Binder design against a 4-oxalocrotonate tautomerase-like protein: step by step

Target, a bacterial 4-oxalocrotonate tautomerase-like domain-containing protein: MPITVHATEGVLSGDAEQQVFAELTHAFLNRHQLVGNAFLTPNVIGEINVIPKGKSFAGGKPNDIVVIELKVPSFALATPEQKQGFVADATEIVSRATGGRHPKERIFVNMVHAIDGLWGIAGTTYTNTDLLDAVGRAG
Starting binder, a 92-residue minibinder: HEDDYSEKGLKAMVRQFLQMILGAPDNEDRKKLIKEVVKKAKKLAKKSDSKYHRRVLYAFIEVLEENPEDLPGMSLDEFEKKVEDAVKKLAR

Folding the sequences together gives this model.
């Protein structure tokens, strides 16, 4: 379940990056009441993409941005409460990590649900029910 | 082996199945999700060596299929209560 953070150079420090992904991982699991789940925890993965200065834009003009993108199976963040809760958590996590220097107006969260059965781990595709079976077995 | 859920793990799985169903964008998608979840739950129940696991899974199926039109208006707590009641009923 990849969490990708795109951030303009200088917005997040190296130490802040590690803390952000630790907190995003916890927030994701917490919104599903699955903190500590042995199957799901290692499969919440992350990467940071640093955008060079001058290569990020808002309104067509150079500006600093943070984009938090999730690509998840459709069981994940399924309810409106889970969606809103994670968006709020992720925004606060990043805002705090910048010391409030980066405005929340330039922190974006977007989510994409995979079509059922289009989720692959270790060379195997999973349906939502297969993934939740694995969650239950690890629980 | 496939049936070696902890009580916590079984409850977590059932909760996630329900939340996925409750999050469906419309009634057509919800009906499809219920069918897939019931199919999986029946397979798991048939393979289980645990009377408790089978009872929980069949109670869950019963609650999903009894009044599926009521699910969109039901909170997670209300659903879990109905499953608990159905588990107790099946234990009798």
């Amino acid at each position: 379940m990849p969490i990708t953070v795109h951030a303009t150079e200088g917005v997040l420090s190296g130490d802040a990056e590690q803390q952000v992904f630790a907190e995003l991982t916890h927030a994701f699991l917490n919104r599903h009441q699955l903190v500590g789940n042995a199957f799901l925890t290692p499969n919440v993965i992350g990467e940071i993409n640093v955008i060079p200065k001058g290569k990020s834009f808002a309104g067509g003009k150079p500006n600093d941005i943070v984009v938090i993108e999730l690509k998840v199976p459709s069981f994940a963040l399924a309810t409106p409460e889970q969606k809103q809760g994670f968006v709020a958590d992720a925004t606060e996590i990043v805002s705090r990590a910048t010391g409030g220097r980066h405005p929340k107006e330039r922190i974006f969260v977007n989510m994409v649900h995979a079509i059922d059965g289009l989720w692959g781990i270790a060379g195997t595709t999973y349906t939502n029910t297969d993934l939740l079976d694995a969650v239950g077995r690890a629980g | 082996h496939e049936d070696d859920y902890s009580e916590k793990g079984l409850k977590a799985m059932v909760r996630q199945f329900l939340q996925m169903i409750l999050g469906a964008p419309d009634n057509e998608d919800r009906k499809k999700l219920i069918k897939e979840v019931v199919k999986k739950a029946k397979k798991l129940a048939k393979k289980s060596d645990s009377k408790y696991h089978r009872r929980v899974l069949y109670a869950f199926i019963e609650v999903l299929e009894e009044n599926p039109e009521d699910l969109p208006g039901m909170s997670l707590d209300e659903f879990e209560k109905k499953v608990e009641d159905a588990v107790k009923k099946l234990a009798r």

Everything here is computed, not measured: the structures are modelled, and each effect on binding is a call based on how well a structure prediction model rated the interface.

1. The parent, meaning the best design so far, is for now the starting binder. The step is Q16→F/Q19→L, both on the binder's helix 1. Q16 hydrogen-bonds to the backbone of the target's H32 and packs against L34 and L132. Q19 rests on the target's T79. Would the Q16→F/Q19→L variant hurt the binder's grip on the target?
Prediction: Yes, it would weaken binding by a wide margin, and the parent stays. The model settles on no reliable placement for either new side chain, so there are no new contacts to read. One possible reason is that leucine gives up the polar group Q19 holds near polar T79, but the two swaps are not separated.

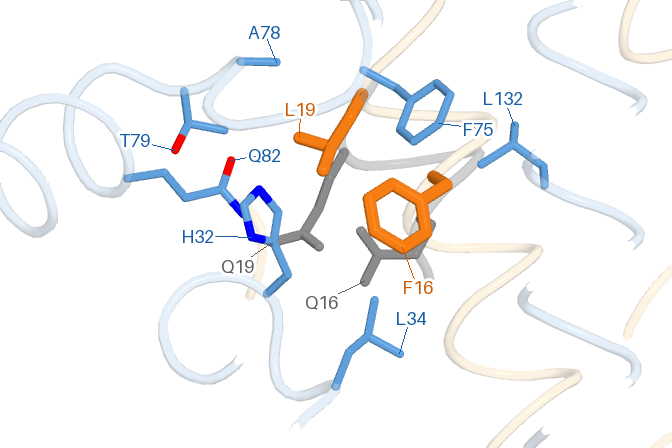
Close-up of Q16→F/Q19→L, with old side chains in gray, new ones in orange and target residues, including H32, L34, T79 and L132, in blue. Here and below, any dashes link polar atoms that lie close in one sampled model; the text goes by what most predictions agree on, which may be fewer bonds.

2. The step is E2→D/D3→E/M20→L/V37→M. In the binder's N-terminal loop, E2 packs on the target's R137 and D3 only grazes it. M20, on helix 1, packs on F75 and N128. V37, on helix 2, lightly brushes T129. True or false: this variant binds the target less tightly than the parent does?
Prediction: True, it binds less tightly, so the parent stays. L20 still packs on F75 and N128, and D2 now makes a backbone hydrogen bond to R137. Further along, the binder's K40 loses its salt bridge with the target's D133. That lost charge pairing may explain the drop, though no single swap can be blamed.

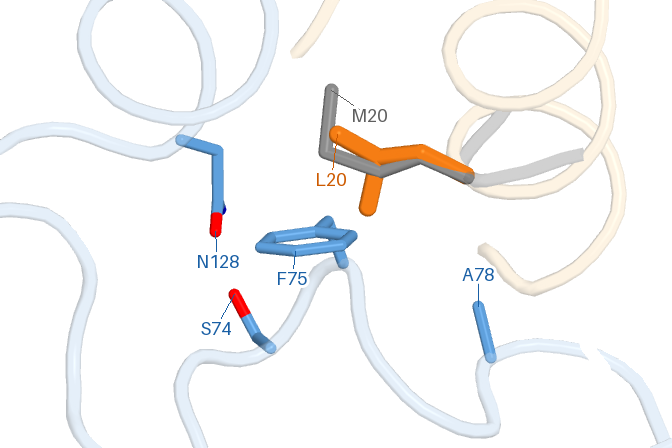
Close-up of M20→L, with the target's S74, F75, A78 and N128.

3. The step is Y5→F/M20→W. Y5, in the N-terminal loop, hydrogen-bonds to the target's D133 and packs on G136 and R137. M20 sits on helix 1 against F75 and N128. Any binding penalty from Y5→F/M20→W?
Prediction: None; it's a clear bonus, and the new parent carries F5 and W20. F5 keeps its packing on G136 and R137 without the hydrogen bond. W20 holds F75 and N128 and adds T129, while the binder's R15 loses a hydrogen bond to Q33. The likely gain is tryptophan's larger aromatic surface, but the swaps are not tested apart.

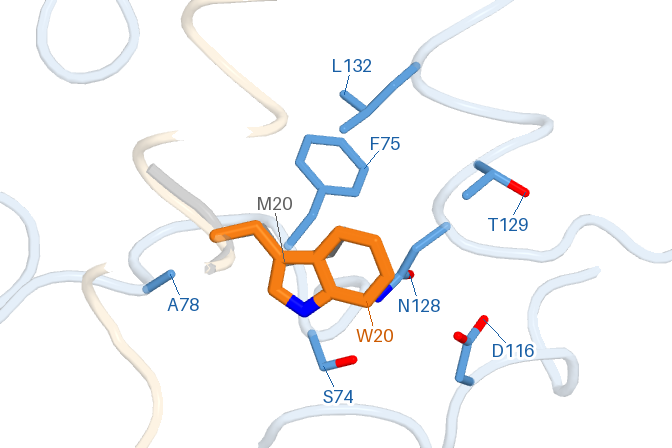
Close-up of M20→W, with target residues including F75, N128 and T129.

4. The step is K8→I/A12→V/Q19→L/E36→N. On helix 1, K8 skims the target's G139, A12 skims L34, and Q19 lies lightly among Q33, A78, T79 and Q82. On helix 2, E36 sits near D116, negative beside negative. What happens to binding in this variant?
Prediction: It likely goes down, and steeply; the parent stays. No dependable pose emerges, so none of the four new side chains has contacts worth describing. A tentative reason is that L19 cannot hydrogen-bond with its polar neighbors Q33 and Q82. Relieving the charge clash at position 36 does not rescue the group.

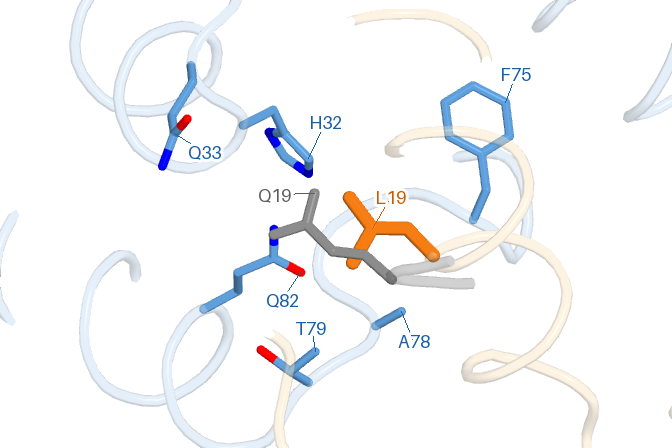
Close-up of Q19→L, with target residues including Q33, T79 and Q82.

5. The step is F5→E/L10→F/G23→M/K40→N. F5, in the loop, packs on the target's G136 and R137. On helix 1, L10 lies at the edge of G136 and G23 at the edge of A78 and T79. K40, on helix 2, packs on T129 and D133 and forms a salt bridge with D133. Would this variant hurt the binder's grip on the target?
Prediction: Yes, it would weaken binding severely, and the parent stays. The modelled placement is too uncertain to show what the new residues do. Asparagine has no charge, so the loss of K40's pairing with D133 is a plausible contributor, one of four possible.

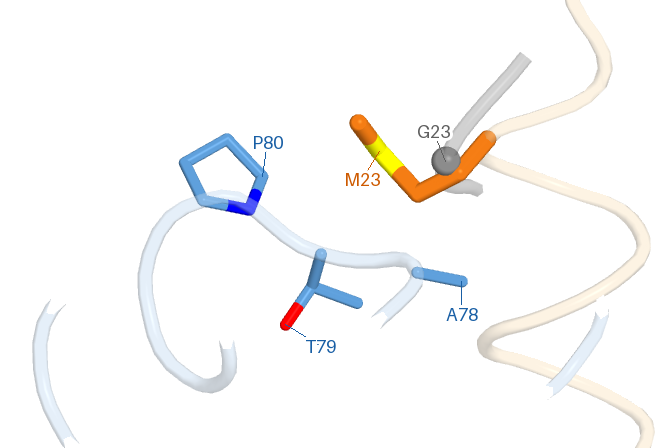
Close-up of G23→M, with the target's A78, T79 and P80.

6. The step is M13→R/R15→L/Q19→L/L44→N. On helix 1, M13 packs on the target's L132, R15 packs on Q33, and Q19 makes light contact with Q33, A78, T79 and Q82. L44, on helix 2, has only a marginal touch on D133 and R137. True or false: this variant binds the target less tightly than the parent does?
Prediction: True, it binds far less tightly, and the parent stays. Again the model cannot place the binder with assurance. R13 would bring a charge to nonpolar L132, which may be part of the trouble, but four swaps together leave the cause open.

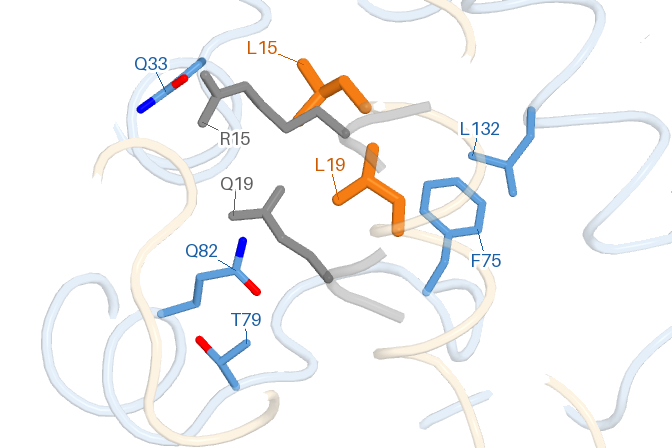
Close-up of R15→L/Q19→L, with target residues including Q33, T79, Q82 and L132.

7. The step is F17→H/E36→R. F17, on helix 1, packs on the target's T129 and L132. E36, on helix 2, sits near D116, where the two negative charges repel. Any binding penalty from F17→H/E36→R?
Prediction: Yes, a large penalty, and the parent stays. R36 does gain a salt bridge with D133, yet H17 holds no lasting contact with the target. The binder's R15, W20 and K40 also lose packing, on Q33, T129 and D133 in turn. Histidine is smaller and more polar than phenylalanine, so it probably suits nonpolar L132 less well.

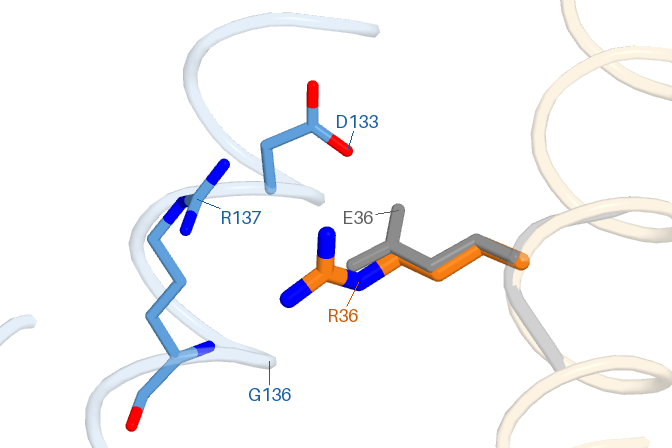
Close-up of E36→R, with the old binder laid onto the new pose and the target's D133, G136 and R137.

8. The step is R15→A/Q16→Y, neighbors on helix 1. R15 packs on the target's Q33. Q16 hydrogen-bonds to the backbone of H32 and packs on L34 and L132. What happens to binding in the R15→A/Q16→Y variant?
Prediction: It likely goes down a great deal, and the parent stays. Y16 spreads over H32, L34, L40, F75 and L132, a broader patch than before. A15, however, has no stable contact, and F17 and W20 both lose T129 while K40 loses its packing on D133. Alanine is probably too short to replace arginine at Q33. More contact at one position does not guarantee a better interface.

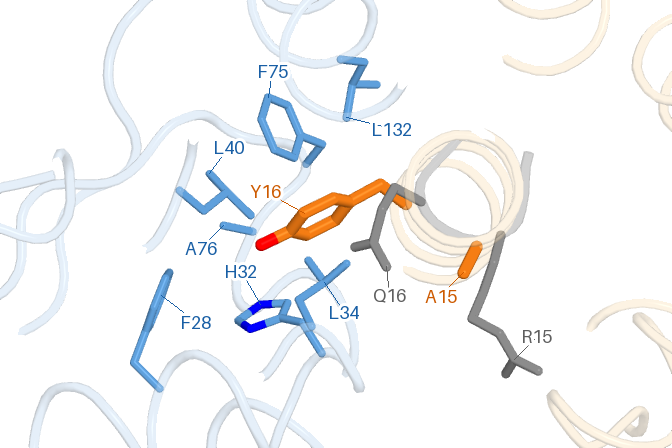
Close-up of R15→A/Q16→Y, with target residues including H32, L34, L40, F75 and L132.

9. The step is G9→A/L10→S/R15→L/L22→N, all on helix 1. G9 lightly meets the target's G136 and G139, L10 meets G136, and L22 meets T79. R15 makes the firmer contact, packing on Q33. Would this variant hurt the binder's grip on the target?
Prediction: Yes, it would weaken binding strongly, and the parent stays. A9 packs more fully on G136 and G139, but L15 has only a faint touch on Q33, and S10 and N22 add little. K40 also loses its salt bridge with D133. Leucine, unlike arginine, cannot hydrogen-bond to polar Q33 through its side chain, which may matter here.

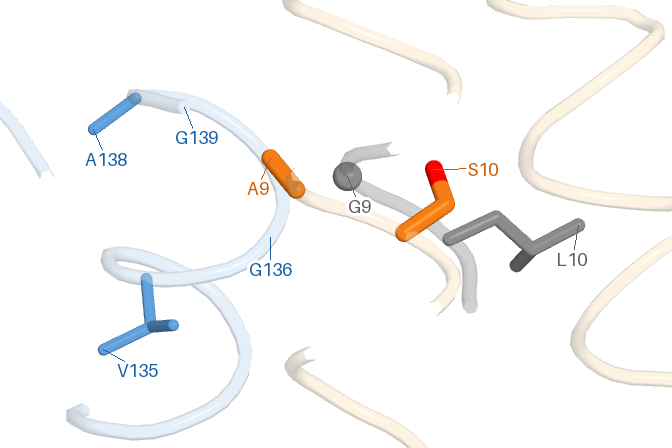
Close-up of G9→A/L10→S, with the target's V135, G136, A138 and G139.

10. The step is F5→Y/M13→H/F17→Y/Q19→R. F5, in the loop, packs on the target's G136 and R137. On helix 1, M13 packs on L132, F17 packs on T129 and L132, and Q19 lightly touches Q33, A78, T79 and Q82. True or false: this variant binds the target less tightly than the parent does?
Prediction: True, it binds much less tightly, and the parent stays. The new side chains have no trustworthy positions. H13 and Y17 both put more polar groups near nonpolar L132, a possible reason. The return to tyrosine at position 5 cannot be judged alone.

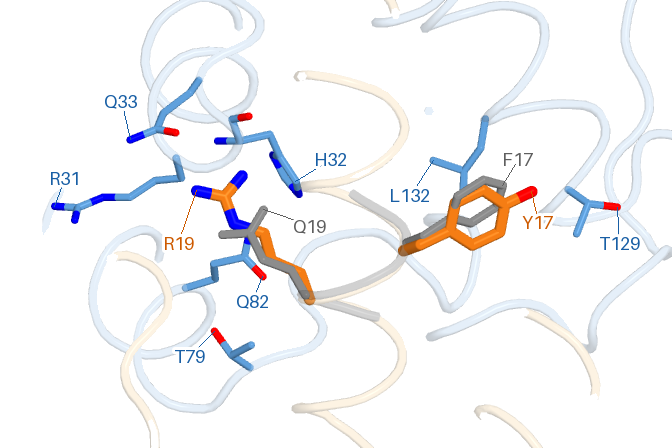
Close-up of F17→Y/Q19→R, with target residues including Q33, Q82, T129 and L132.

11. The step is D4→L/F5→N, side by side in the N-terminal loop. D4 comes just within reach of the target's R137, and F5 packs on G136 and R137. Any binding penalty from D4→L/F5→N?
Prediction: Yes, a heavy penalty, and the parent stays. Neither L4 nor N5 keeps a steady hold on the target, so this end of the binder loses its grip on R137. Asparagine is small and polar and lacks the broad ring of phenylalanine, which is the likelier cause, although D4 changes in the same step.

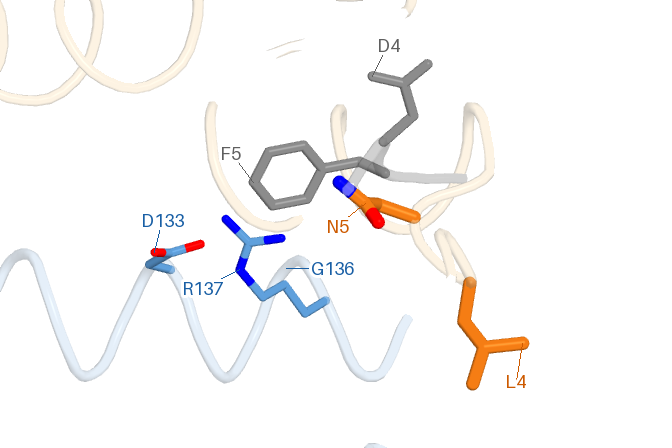
Close-up of D4→L/F5→N, with the target's D133, G136 and R137.

12. The step is F5→I/Q16→L. F5, in the loop, packs on the target's G136 and R137. Q16, on helix 1, hydrogen-bonds to the backbone of H32 and packs on L34 and L132. What happens to binding in the F5→I/Q16→L variant?
Prediction: It likely goes down sharply, and the parent stays. I5 keeps both of F5's neighbors, and L16 packs on L34, F75, L132 and V135. Elsewhere, F17 loses T129 and K40 loses its packing on D133. These contacts do not clearly explain so large a fall, and the step does not show which swap is responsible.

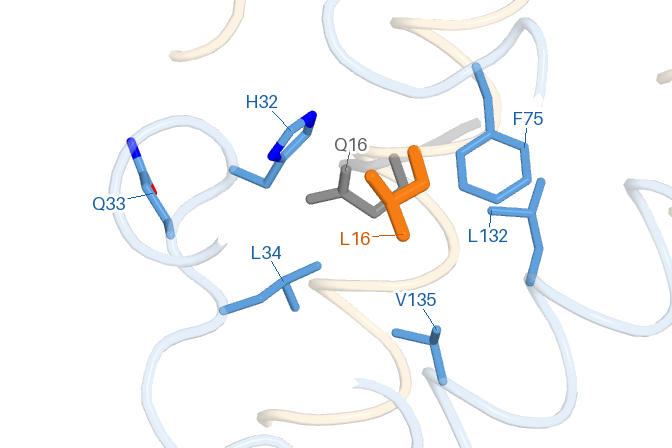
Close-up of Q16→L, with target residues including H32, L34, F75, L132 and V135.

13. The step is L10→Q/M13→R/F17→S/L22→F, all on helix 1. M13 packs on the target's L132, and F17 packs on T129 and L132. L10 is barely in contact with G136, as is L22 with T79. Would this variant hurt the binder's grip on the target?
Prediction: Yes, it would weaken binding by a large amount, and the parent stays. No firm pose is available to show new contacts. The swaps at 13 and 17 replace two nonpolar side chains beside L132 with a charged one and a small polar one, a reasonable explanation that remains untested.

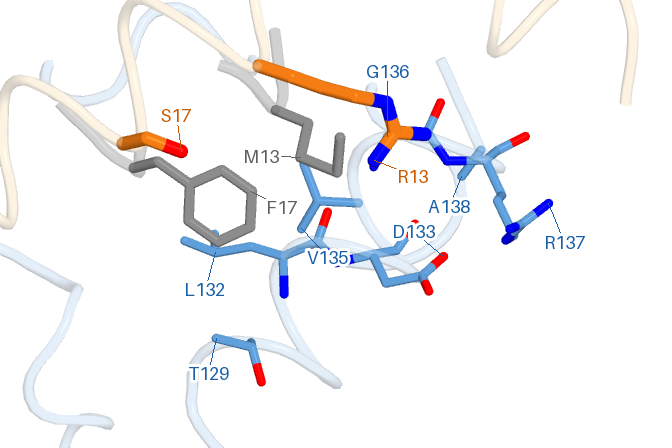
Close-up of M13→R/F17→S, with the variant laid onto the earlier design's pose and target residues including T129, L132 and D133.

14. The step is R15→E/G23→S/E36→D/K40→A. On helix 1, R15 packs on the target's Q33 and G23 sits at the fringe of A78 and T79. On helix 2, E36 is near like-charged D116, while K40 packs on T129 and D133 and forms a salt bridge with D133. True or false: this variant binds the target less tightly than the parent does?
Prediction: True, it binds far less tightly, and the parent stays. S23 packs on A78, but E15 scarcely meets Q33 and D36 has no lasting contact. A40 still packs on T129. Alanine carries no charge to pair with D133, a likely part of the loss.

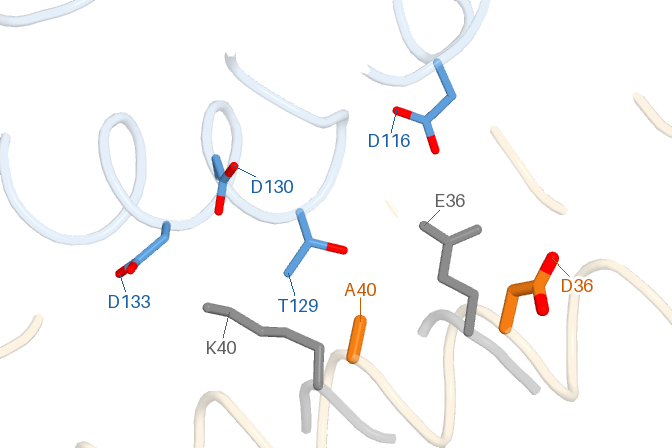
Close-up of E36→D/K40→A, with the target's D116, T129, D130 and D133.

15. The step is S6→T/L10→I/E36→Q/K40→L. S6, in the loop, just reaches the target's G139, and L10, on helix 1, just reaches G136. On helix 2, E36 faces like-charged D116, and K40 packs on T129 and D133 with a salt bridge to D133. Any binding penalty from this variant?
Prediction: Yes, a large one, and the parent stays. T6 gains a backbone-to-backbone hydrogen bond with G136, and Q19 gains one to Q82. I10 and Q36 remain marginal. L40 packs on T129 but, being uncharged, cannot replace the salt bridge, which may outweigh those gains.

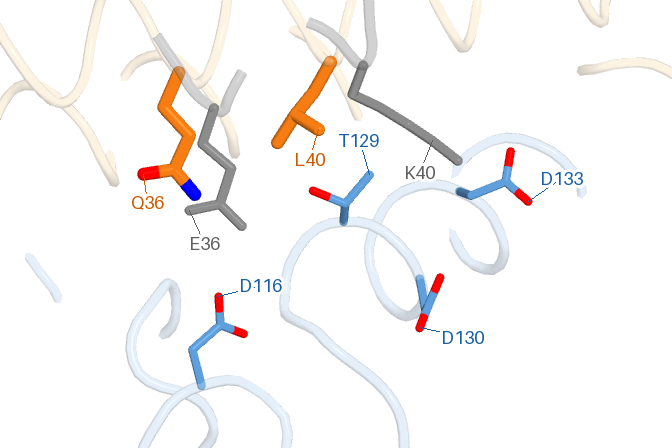
Close-up of E36→Q/K40→L, with the target's D116, T129, D130 and D133.

16. The step is M13→H/R15→A/K40→W/L44→V. On helix 1, M13 packs on the target's L132 and R15 on Q33. On helix 2, K40 packs on T129 and D133 and pairs its charge with D133, while L44 has slight contact with D133 and R137. What happens to binding in this variant?
Prediction: It likely goes down very substantially, and the parent stays. The modelled pose is not secure enough to read. Tryptophan is large but uncharged, so it may fail to make up for lysine beside acidic D133. Three other swaps share the blame.

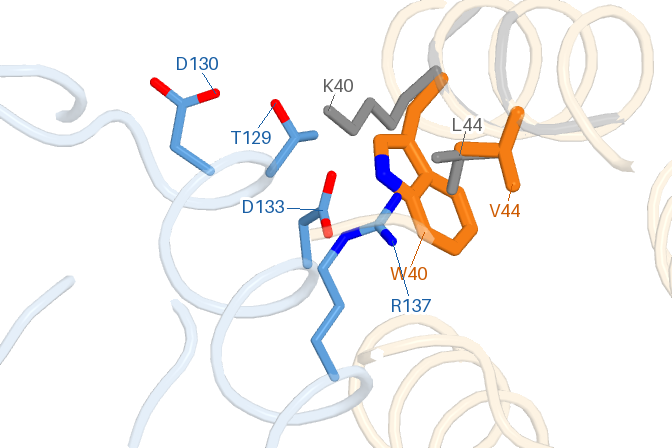
Close-up of K40→W/L44→V, with the variant laid onto the earlier design's pose and the target's T129, D130, D133 and R137.

17. The step is D3→Y/K32→Y/L33→R/E36→S. D3, in the loop, makes a backbone hydrogen bond to the target's R137. On helix 2, K32 and L33 have no steady contact, and E36 sits near like-charged D116. Would this variant hurt the binder's grip on the target?
Prediction: No, it would clearly improve it, and all four swaps enter the new parent. Y3 packs on R137, and Y32 both packs on and hydrogen-bonds to D116. R33 and S36 make only slight contact, with S74 and T129. The new polar contact at D116 probably helps, but the credit belongs to the group.

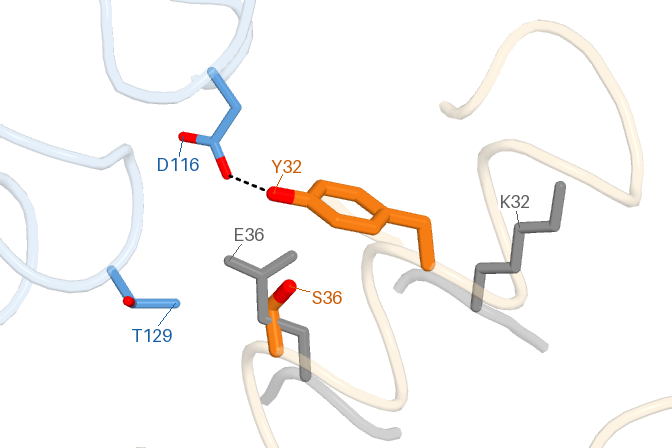
Close-up of K32→Y/E36→S, with the target's D116 and T129.

18. The step is Q16→L/K43→E/F79→L/K89→R. Q16, on helix 1, hydrogen-bonds to the backbone of the target's H32 and packs on L34 and L132. K43, on helix 2, and F79 and K89, both on helix 5, do not steadily touch the target. True or false: this variant binds the target less tightly than the parent does?
Prediction: False; it binds more tightly, by a clear step, and the new parent carries all four swaps. L16 packs on H32, L34 and L132, and R15 now hydrogen-bonds to the backbone of H32. The other three new residues still make no steady contact. Leucine's nonpolar side chain plausibly suits L34 and L132, though the same swap sat in a much weaker variant at step 12.

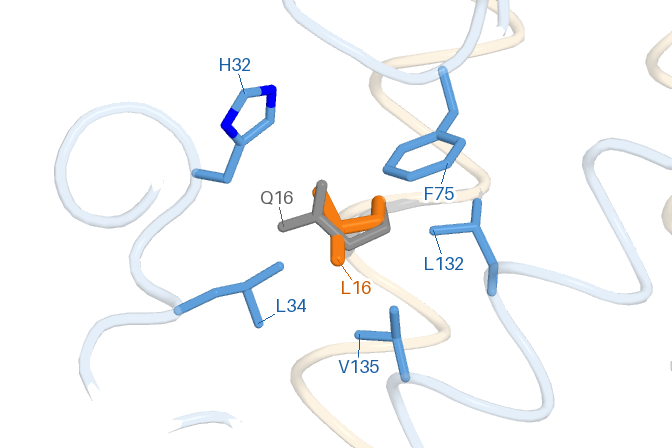
Close-up of Q16→L, with target residues including H32, L34 and L132.

19. The step is Y3→R/Q19→K/W20→F/Y32→F. Y3, in the loop, only grazes the target's R137. On helix 1, Q19 packs on T79 and hydrogen-bonds to Q82, and W20 packs on S74, F75, N128 and T129 with a hydrogen bond to S74. Y32, on helix 2, packs on and hydrogen-bonds to D116. Any binding penalty from this variant?
Prediction: Yes, a plain penalty, and the parent stays. R3 gains a backbone hydrogen bond to R137, but K19, F20 and F32 each keep packing while losing the hydrogen bond of the residue replaced. Those three losses together are a likely reason.

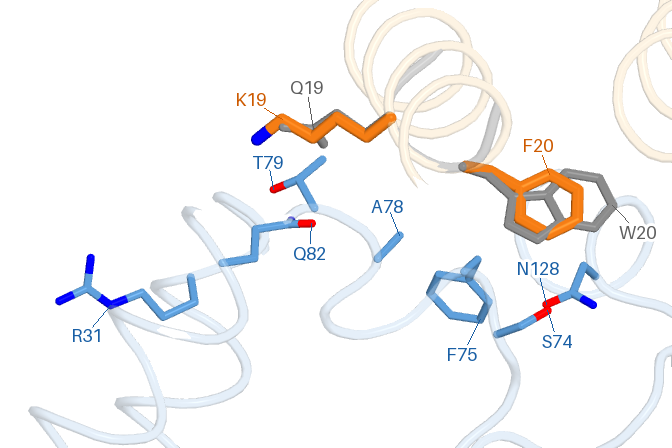
Close-up of Q19→K/W20→F, with target residues including S74, F75, T79, Q82 and N128.

The overall best is the design from step 18, predicted to bind far better than the starting binder.

Final binder: HEYDFSEKGLKAMVRLFLQWILGAPDNEDRKYRIKSVVKKAKELAKKSDSKYHRRVLYAFIEVLEENPEDLPGMSLDELEKKVEDAVKRLAR

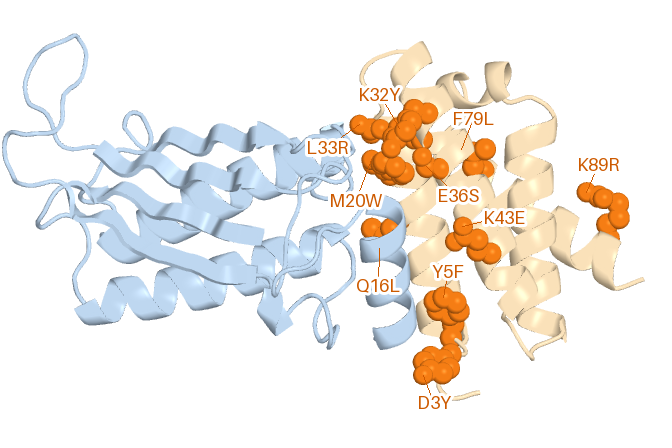
The whole final complex, with the target in pale blue, the binder in pale orange and the side chains that differ from the start as orange spheres.

What this target wants from a binder

The predictions favor a helix 1 that presents nonpolar side chains to the target's L132 region. M13, L16 and F17 fill that role in the final design. Every group that replaces M13 or F17 falls far behind, but always with other swaps present. At position 16, leucine appears in both a winning and a losing group, so its value seems to depend on its company.

Position 20 favors a large aromatic: tryptophan covers S74, F75, N128 and T129, and the groups with leucine or phenylalanine there do worse. Polar or charged partners suit the rim. Q19 serves T79 and Q82, and R15 serves Q33 and the backbone of H32. No replacement at either position appears in a winning group.

On helix 2, the predictions favor a positive charge at position 40, facing D130 and D133; asparagine, alanine, leucine and tryptophan all sit in losing groups. Near D116, tyrosine at position 32 looks useful. Removing the negative charge at position 36 is no cure alone, since only the group with serine improves. In the loop, phenylalanine at position 5 is favored against G136 and R137.

What to avoid, on these predictions, is polar or charged residues facing L132, uncharged ones facing D133, and trust in contact counts alone. Most swaps arrive in groups, so these are leanings, not proven rules.